# An antibody Fv against the strands of SSRP1

A lysine flanked by two arginines gives this site on human SSRP1, a subunit of the FACT histone chaperone, its positive character. The binder is an antibody Fv. Every structure and outcome here reflects how a prediction model sees the interface, and none comes from an experiment.

Target sequence: GPMAETLEFNDVYQEVKGSMNDGRLRLSRQGIIFKNSKTGKVDNIQAGELTEGIWRRVALGHGLKLLTKNGHVYKYDGFRESEFEKLSDFFKTHYRLELMEK

Starting design: VH: QVQLQESGPGLVAPSQSLSITCTVSGFSLTGADMNWVRQPPGKGLEWLGMISRGGNTFYNSALKSRLSISKDNSKSQVFLKMNSLHTDDTARYYCARDDFIFIEYWGQGTTLTVSS VL: DIVLTQSPASLSASVGETVTITCRASGNLNNLVAWYQQKQGKSPQLLVYSARTLKDGVPSRFSGSGSGTQYSLKINSLQPEDFGSYYCQHLNTQPRTFGGGTKLEIK

Co-folded model of the target and the binder:
Amino acid sequence: GPMAETLEFNDVYQEVKGSMNDGRLRLSRQGIIFKNSKTGKVDNIQAGELTEGIWRRVALGHGLKLLTKNGHVYKYDGFRESEFEKLSDFFKTHYRLELMEK
Amino acid sequence: QVQLQESGPGLVAPSQSLSITCTVSGFSLTGADMNWVRQPPGKGLEWLGMISRGGNTFYNSALKSRLSISKDNSKSQVFLKMNSLHTDDTARYYCARDDFIFIEYWGQGTTLTVSS
Amino acid sequence: DIVLTQSPASLSASVGETVTITCRASGNLNNLVAWYQQKQGKSPQLLVYSARTLKDGVPSRFSGSGSGTQYSLKINSLQPEDFGSYYCQHLNTQPRTFGGGTKLEIK
């Protein structure tokens, strides 16, 4: 069958000024979008801007730390350990990046 | 099947208040962000505001002092209230759901006429 | 608030022609732009999201482009069913304002 075009996560968290704000994360061939449910702010990370992806244990399970060419850092927490494989495969396939486990 | 249906008073006198209800089916409001948009006759779309899945509200800056958006998750209803109406508020009022961050599902809209 | 200036306000074209509608923003939209089509008497329908991604089922003659503060919707080989109004909307920040619209009439 056709390869998945997107991954969506409905209960992802971003730290903003000491608070953990829930939101929704979508990964696609174009990049990564996060919608912060509390502030209404949207992060839009173009696939071509990603330089590094890090998978690590955090207080809310596991987290993604994403680095971009301009030095900006994005952190999204609340993933389950079981979600690593599909995220790793997606990054490898669509972003040409190996997620680094730490 | 996702469905959205607006219902409102149709005709309201100036200086009174508007209350429109959007009744939804096929999804839960606890997982959805809901928008209100209006369109005056022969004119363009004007975003009025939204209520997030968690109940946070955001409003059109020019109308903020007159608008209130709320919801009842258990009744699958979203409410738009607008105070101090005048004739320029005559429009078709839509409720709409984001698929993610982009509005994809629209109701049919309900017409409000503000007239003496 | 980010202001969207959409041009042209109206436009007439023949079947088979290519048309382009532009949307200029007062601030960087970071590609968080949607385009909608509204036919007479109907609710708007999403055509393009994230500046250039076609919604499923939208004909490939539609395309979106742009970055930063300037975005465009292009319709190749215009068909009779394409007449109506077109709107851009930004979603980068609140409020999520619409452009003023473009009315497309088929000659």

Binder residues carry H: or L: for the heavy or light chain, target residues have no prefix, and numbering is sequential along each chain. The lysine is Lys35, and the arginines are Arg24 and Arg26. Each variant is compared with the template, the best design so far.

## The heavy chain at the basic patch

Problem: H:Asp33 forms a salt bridge with Lys35. H:Phe100, in CDR-H3, rests against Arg24, Arg26 and Ile33, with a backbone hydrogen bond to Lys35. What do H:Asp33Ser and H:Phe100Gln do together?

Solution: The variant is far inferior by the score, and the model cannot place it reliably. A charge and an aromatic ring go at once, so either loss could be responsible.

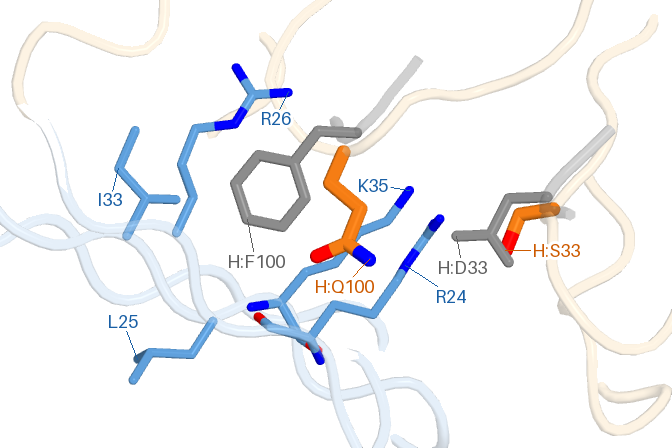
H:Asp33Ser and H:Phe100Gln overlaid on the template's pose near Arg24, Arg26, Ile33 and Lys35, with old side chains gray, new ones orange and target residues blue. Each close-up shows one of several predicted models, with close polar atoms joined by dashes; the text goes by what most predictions agree on, which may be fewer bonds.

Problem: What if H:Phe100Tyr adds just a hydroxyl to the ring lying on Arg24, Arg26 and Ile33?

Solution: It is far inferior, again without a dependable binding mode. The spot may be too snug or too nonpolar for a hydroxyl.

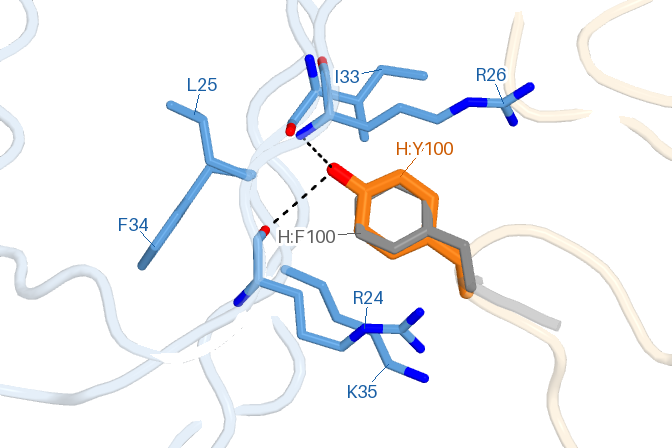
H:Phe100Tyr among Arg24, Leu25, Arg26 and Ile33.

Problem: How does H:Asp33Ser fare alone, replacing a charged partner of Lys35?

Solution: By the score it is far inferior, and its placement is uncertain. Neutral serine cannot form the salt bridge, which probably helps anchor the Fv.

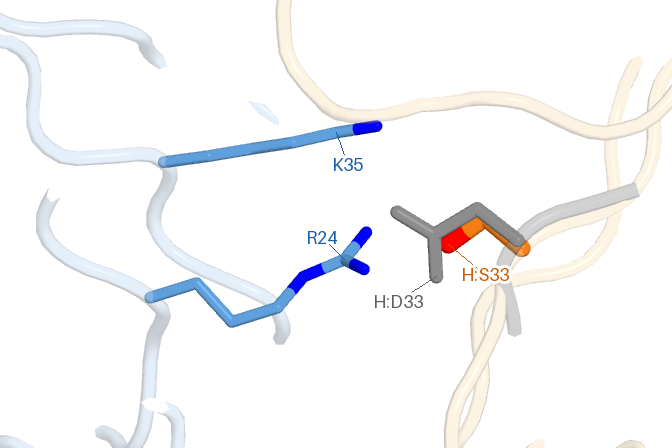
H:Asp33Ser overlaid on the template's pose beside Arg24 and Lys35.

## Target loops and the CDR-H3 contact

Problem: L:Thr53 grazes Gln30, and L:Gln94 only brushes Gly40. What comes of L:Thr53Val with L:Gln94Met?

Solution: The pair is superior and becomes the template. Valine now sits against Gln30 and methionine against Gly40, where the lack of a side chain leaves backbone exposed. Closer nonpolar contact is the likely gain, though neither swap is tested alone.

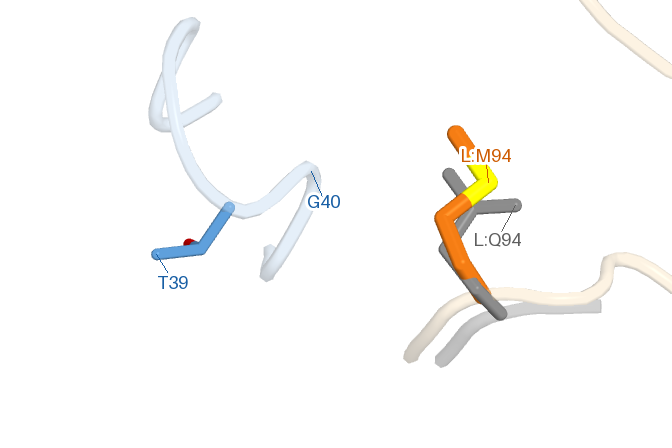
L:Gln94Met next to Thr39 and Gly40.

Problem: H:Phe100 now also reaches Leu25, while H:Ile101 touches Ile33, Lys35 and Val42. What happens with H:Phe100Tyr plus H:Ile101Thr?

Solution: The result is far inferior. Tyrosine loses Leu25 and the backbone bond to Lys35, threonine keeps only Ile33, and L:Asn30 loses its hydrogen bonds to Asn44. Added polarity probably suits this patch poorly, but tyrosine alone was already costly, so threonine's share is unclear.

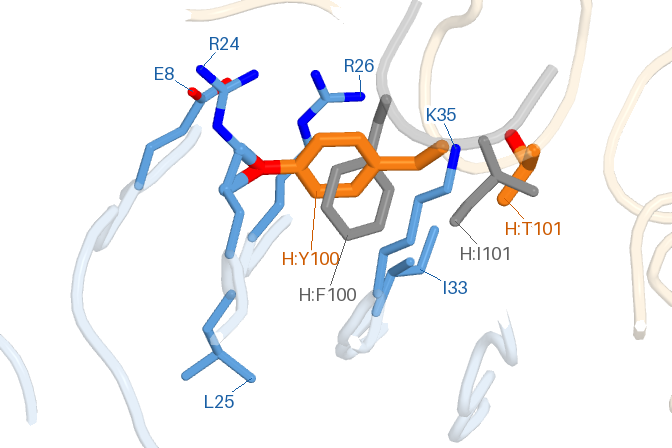
H:Phe100Tyr and H:Ile101Thr near Arg24, Arg26, Ile33 and Lys35, with the old binder overlaid on the new pose.

Problem: H:Arg53 hydrogen-bonds to Asn10 and lies against Arg24 despite their like charges. What does H:Arg53Tyr change?

Solution: The score is level, and the template stays. Tyrosine keeps the Arg24 contact and bonds to Asp22 instead. Relief from repulsion may offset the lost Asn10 bonds.

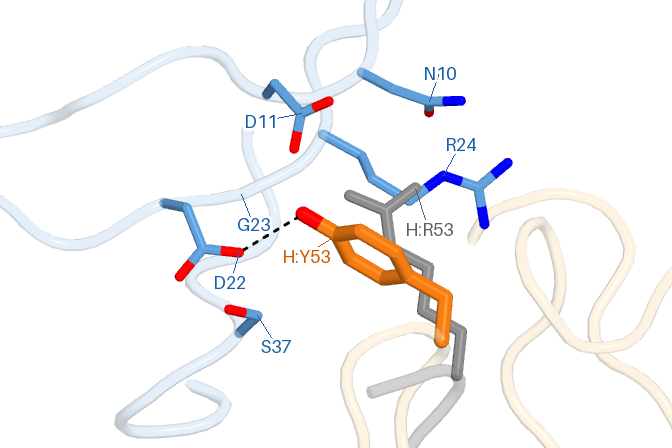
H:Arg53Tyr near Asn10, Asp22 and Arg24.

## The Val42 strand and the partners of Lys35

Problem: L:Asn31 skims Asn44 and Gln46, and L:Asn92 bonds to Val42 backbone to backbone. How do L:Asn31Tyr and L:Asn92Lys fare?

Solution: This variant is superior by the score, and both swaps carry forward. Tyrosine leans on Gln46, L:Arg52 gains a hydrogen bond to that residue, and lysine preserves the backbone bond. Fuller coverage of Gln46 may help, but the two effects cannot be separated.

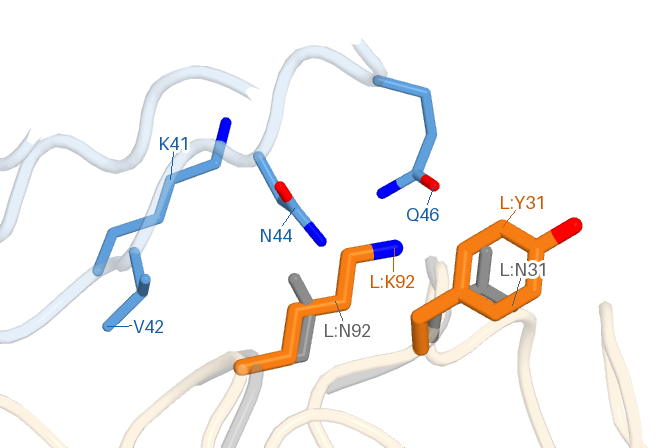
L:Asn31Tyr and L:Asn92Lys along Lys41, Val42, Asn44 and Gln46.

Problem: H:Asp98 makes a second salt bridge to Lys35, and L:Ser50 hardly reaches Ile33. What follows from H:Asp98Thr with L:Ser50Lys?

Solution: The combination is inferior. Lysine bonds to Ser28 and Gln30 and contacts Ile33, but threonine has no stable partner, and hydrogen bonds to Asn10 and Gln46 disappear. The lost salt bridge plausibly outweighs the additions.

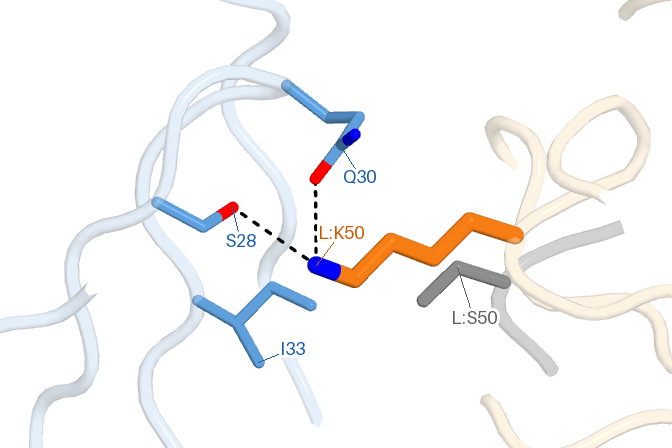
L:Ser50Lys beside Ser28, Gln30 and Ile33.

Problem: What if H:Asp33Tyr puts a ring where the carboxylate meets Lys35?

Solution: The variant is far inferior. The Fv docks differently, with tyrosine against the target's Glu98. As with serine, losing the charge probably undermines the original pose, and bulk may add to the cost.

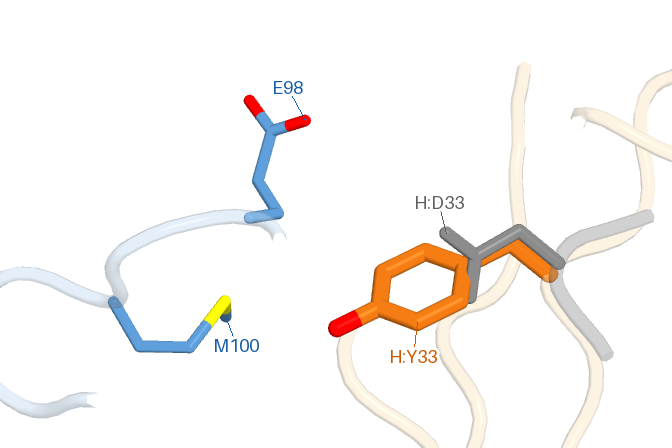
H:Asp33Tyr near the target's Glu98 and Met100, with the old binder overlaid on the new pose.

## Around the rim

Problem: H:Phe102 just brushes Arg26, and L:Tyr31 lies on Gln46. What do H:Phe102Leu and L:Tyr31Leu do?

Solution: They leave the score about unchanged and are not kept. H:Leu102 makes no lasting contact, while L:Leu31 still covers Gln46. The L:Arg52 bond to Gln46 and the L:Val53 contact with Gln30 lapse. Neither ring appears essential.

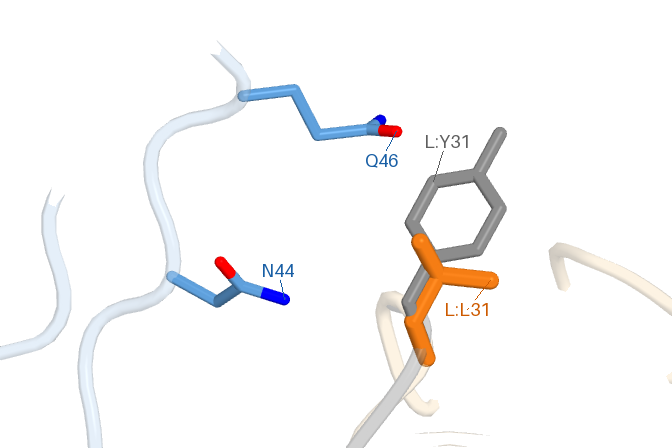
L:Tyr31Leu beside Asn44 and Gln46.

Problem: H:Asn56 bonds to the backbone of Ser37, while L:Asp56 has no regular partner. How does H:Asn56Asp with L:Asp56Glu compare?

Solution: It ties with the template, which stays. H:Asp56 trades the hydrogen bond for a salt bridge to Lys38, L:Glu56 remains unengaged, and L:Arg52 releases Gln46. A salt bridge on a loop may be too exposed to water to add much.

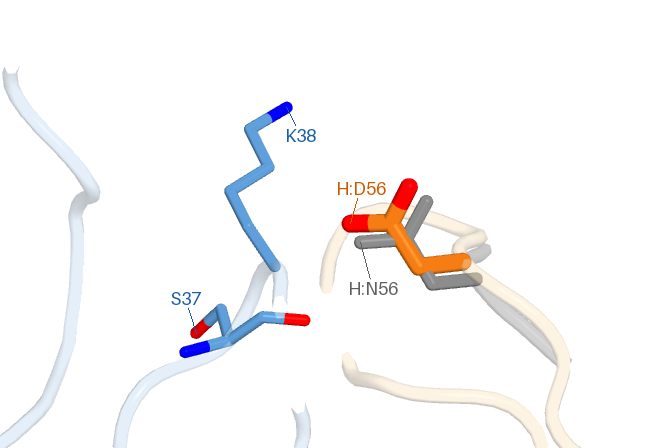
H:Asn56Asp near Ser37 and Lys38.

Problem: L:Leu32 spans Val42 and Asn44. What is the effect of shortening it with L:Leu32Val?

Solution: The two are comparable, so leucine stays. Valine reaches only Val42. L:Lys92 gains a bond to the Val42 backbone while L:Arg96 loses one to Gly40, and these shifts may cancel.

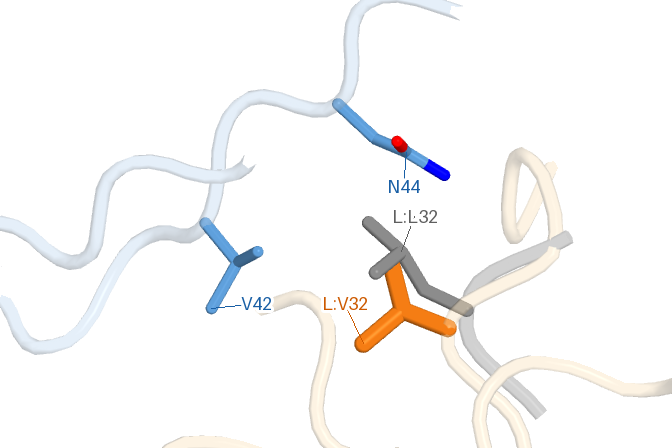
L:Leu32Val facing Val42 and Asn44.

## The strand face and its borders

Problem: H:Ile101 sits among Ile33, Lys35 and Val42. What happens when H:Ile101Val removes one carbon?

Solution: The swap is superior by the score and enters the template. Valine itself contacts only Val42, but H:Asp33 gains a salt bridge to Arg24 and H:Arg53 settles against Asn10, although H:Asp99 nears the like-charged Glu8. A smaller side chain that stays nonpolar, unlike threonine, may let the heavy chain seat better.

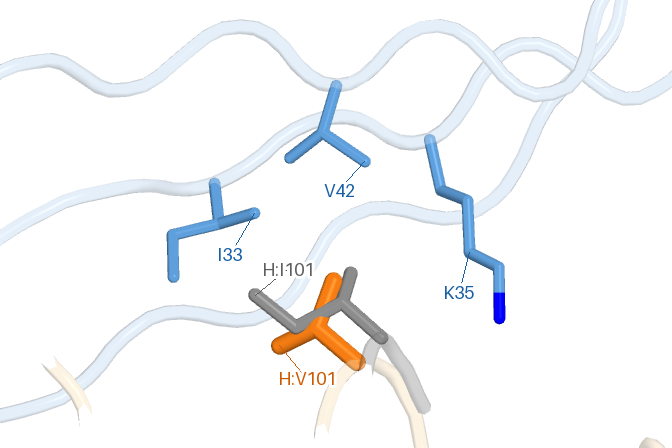
H:Ile101Val among Ile33, Lys35 and Val42.

Problem: H:Arg53 bonds to the Asn10 backbone and touches Asn10 and Arg24. What does H:Arg53Leu do?

Solution: The score hardly moves, and arginine is retained. Leucine keeps only the Arg24 contact. As with tyrosine, shedding a repulsion may pay for the lost bond.

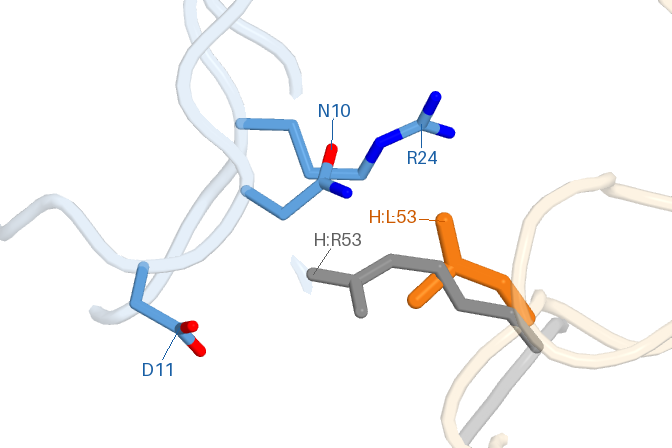
H:Arg53Leu near Asn10 and Arg24.

Problem: What if H:Arg53Leu, again beside Asn10 and Arg24, comes with L:Lys92Tyr, at the position whose backbone bonds to Val42?

Solution: This pairing is inferior. Leucine again touches Arg24, while tyrosine keeps the backbone bond, presses on Lys41 and Val42, and hydrogen-bonds to Lys41. Since leucine alone was neutral, tyrosine is the likelier cause, though its added contacts do not explain why.

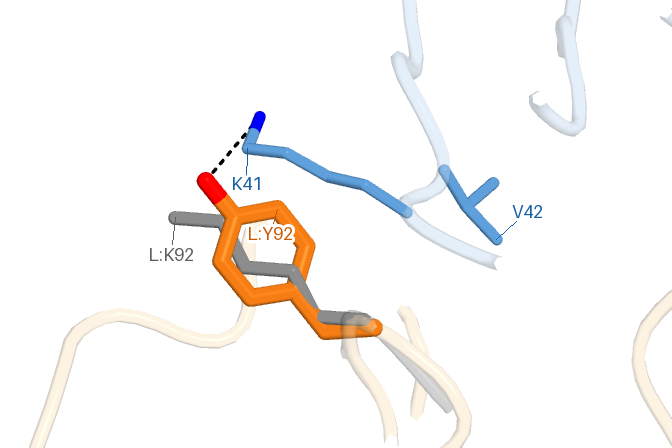
L:Lys92Tyr against Lys41 and Val42.

Problem: L:Leu91 makes only glancing contact with Val42. How does L:Leu91Val fare?

Solution: It proves superior and becomes the template. Valine is just as marginal at Val42, while H:Arg53 stops resting on Asn10 and L:Arg96 loses a bond to Gly40. The contacts do not account for the gain, which might come from how the binder's own loop sits.

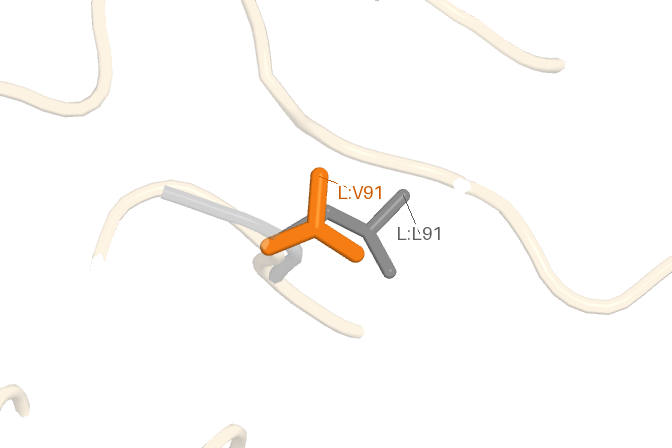
L:Leu91Val, with no target residue near enough to draw.

## Binder arginines facing Arg24 and Lys35

Problem: In this template, H:Arg53 bonds to Asn10 and still adjoins Arg24. What does H:Arg53Leu do here?

Solution: Once more the score is level, and the swap is not adopted. Leucine touches only Arg24, suggesting that the Asn10 bond is dispensable.

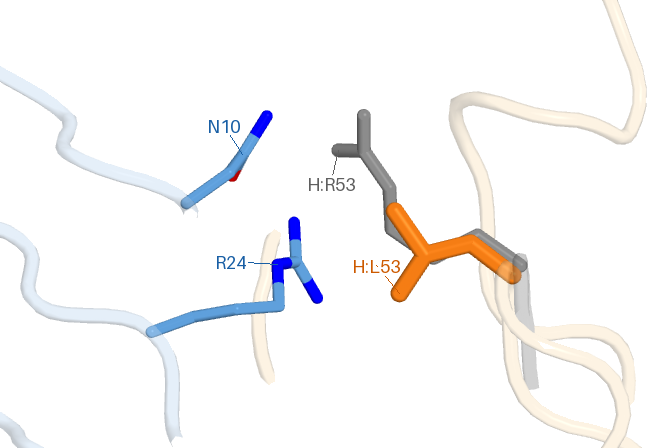
H:Arg53Leu beside Asn10 and Arg24.

Problem: H:Asp33 now bridges both Arg24 and Lys35, while L:Arg96 sits near the like-charged Lys35. What results from H:Asp33Gly with L:Arg96Glu?

Solution: By the score, the variant is inferior. Glycine makes no stable contact, and glutamate forms a salt bridge to Lys35. The drop is milder than with earlier H:Asp33 swaps, so glutamate may partly stand in, but the templates differ and it is never tested alone.

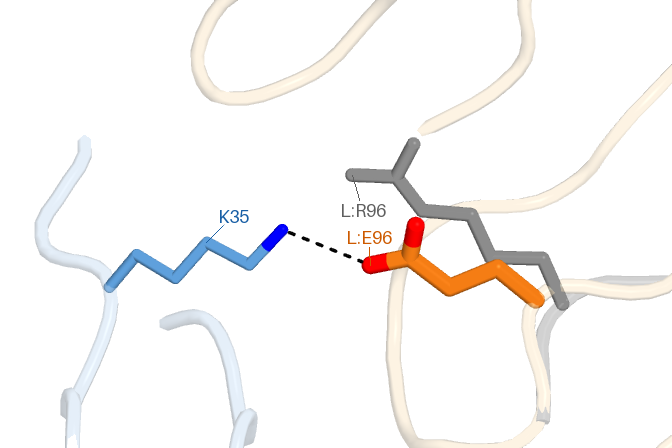
L:Arg96Glu facing Lys35.

## The whole interface

The best design carries H:Ile101Val, L:Asn31Tyr, L:Thr53Val, L:Leu91Val, L:Asn92Lys and L:Gln94Met. It is far superior to the start by the score, with a confidently predicted interface.

Final design: VH: QVQLQESGPGLVAPSQSLSITCTVSGFSLTGADMNWVRQPPGKGLEWLGMISRGGNTFYNSALKSRLSISKDNSKSQVFLKMNSLHTDDTARYYCARDDFVFIEYWGQGTTLTVSS VL: DIVLTQSPASLSASVGETVTITCRASGNLNYLVAWYQQKQGKSPQLLVYSARVLKDGVPSRFSGSGSGTQYSLKINSLQPEDFGSYYCQHVKTMPRTFGGGTKLEIK

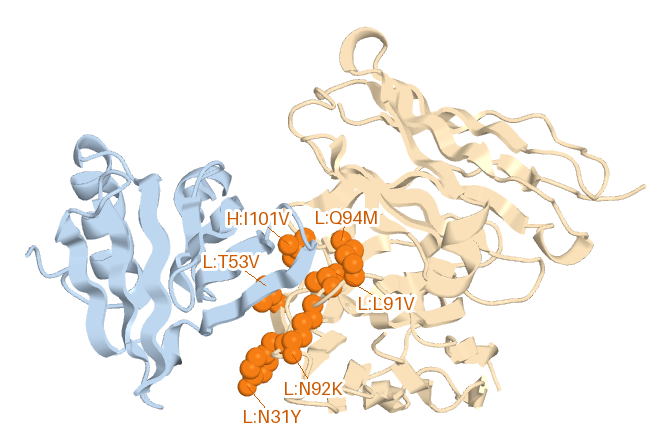
The final complex, with the target pale blue, the binder pale orange and the side chains that differ from the start as orange spheres.

The predictions favor acids facing the basic patch: H:Asp33 for Arg24 and Lys35, probably H:Asp98 for Lys35, and H:Asp99, never varied, for Arg26. Beside them, they favor H:Phe100 lying across Arg24, Leu25, Arg26 and Ile33, and the small, nonpolar H:Val101 against Val42.

On the light chain, they favor valine at L:91 and preserve hydrogen bonds from the backbones of L:Asn30 and L:Lys92 to Asn44 and Val42. Nonpolar or aromatic side chains over Gln30, Gly40 and Gln46 also appear helpful, though that evidence comes from paired swaps. H:53 tolerates arginine, tyrosine or leucine.

The predictions argue against removing the charge at H:33, adding polarity at H:100 and, less certainly, placing tyrosine at L:92. Extra contacts at the rim do not by themselves imply stronger predicted binding.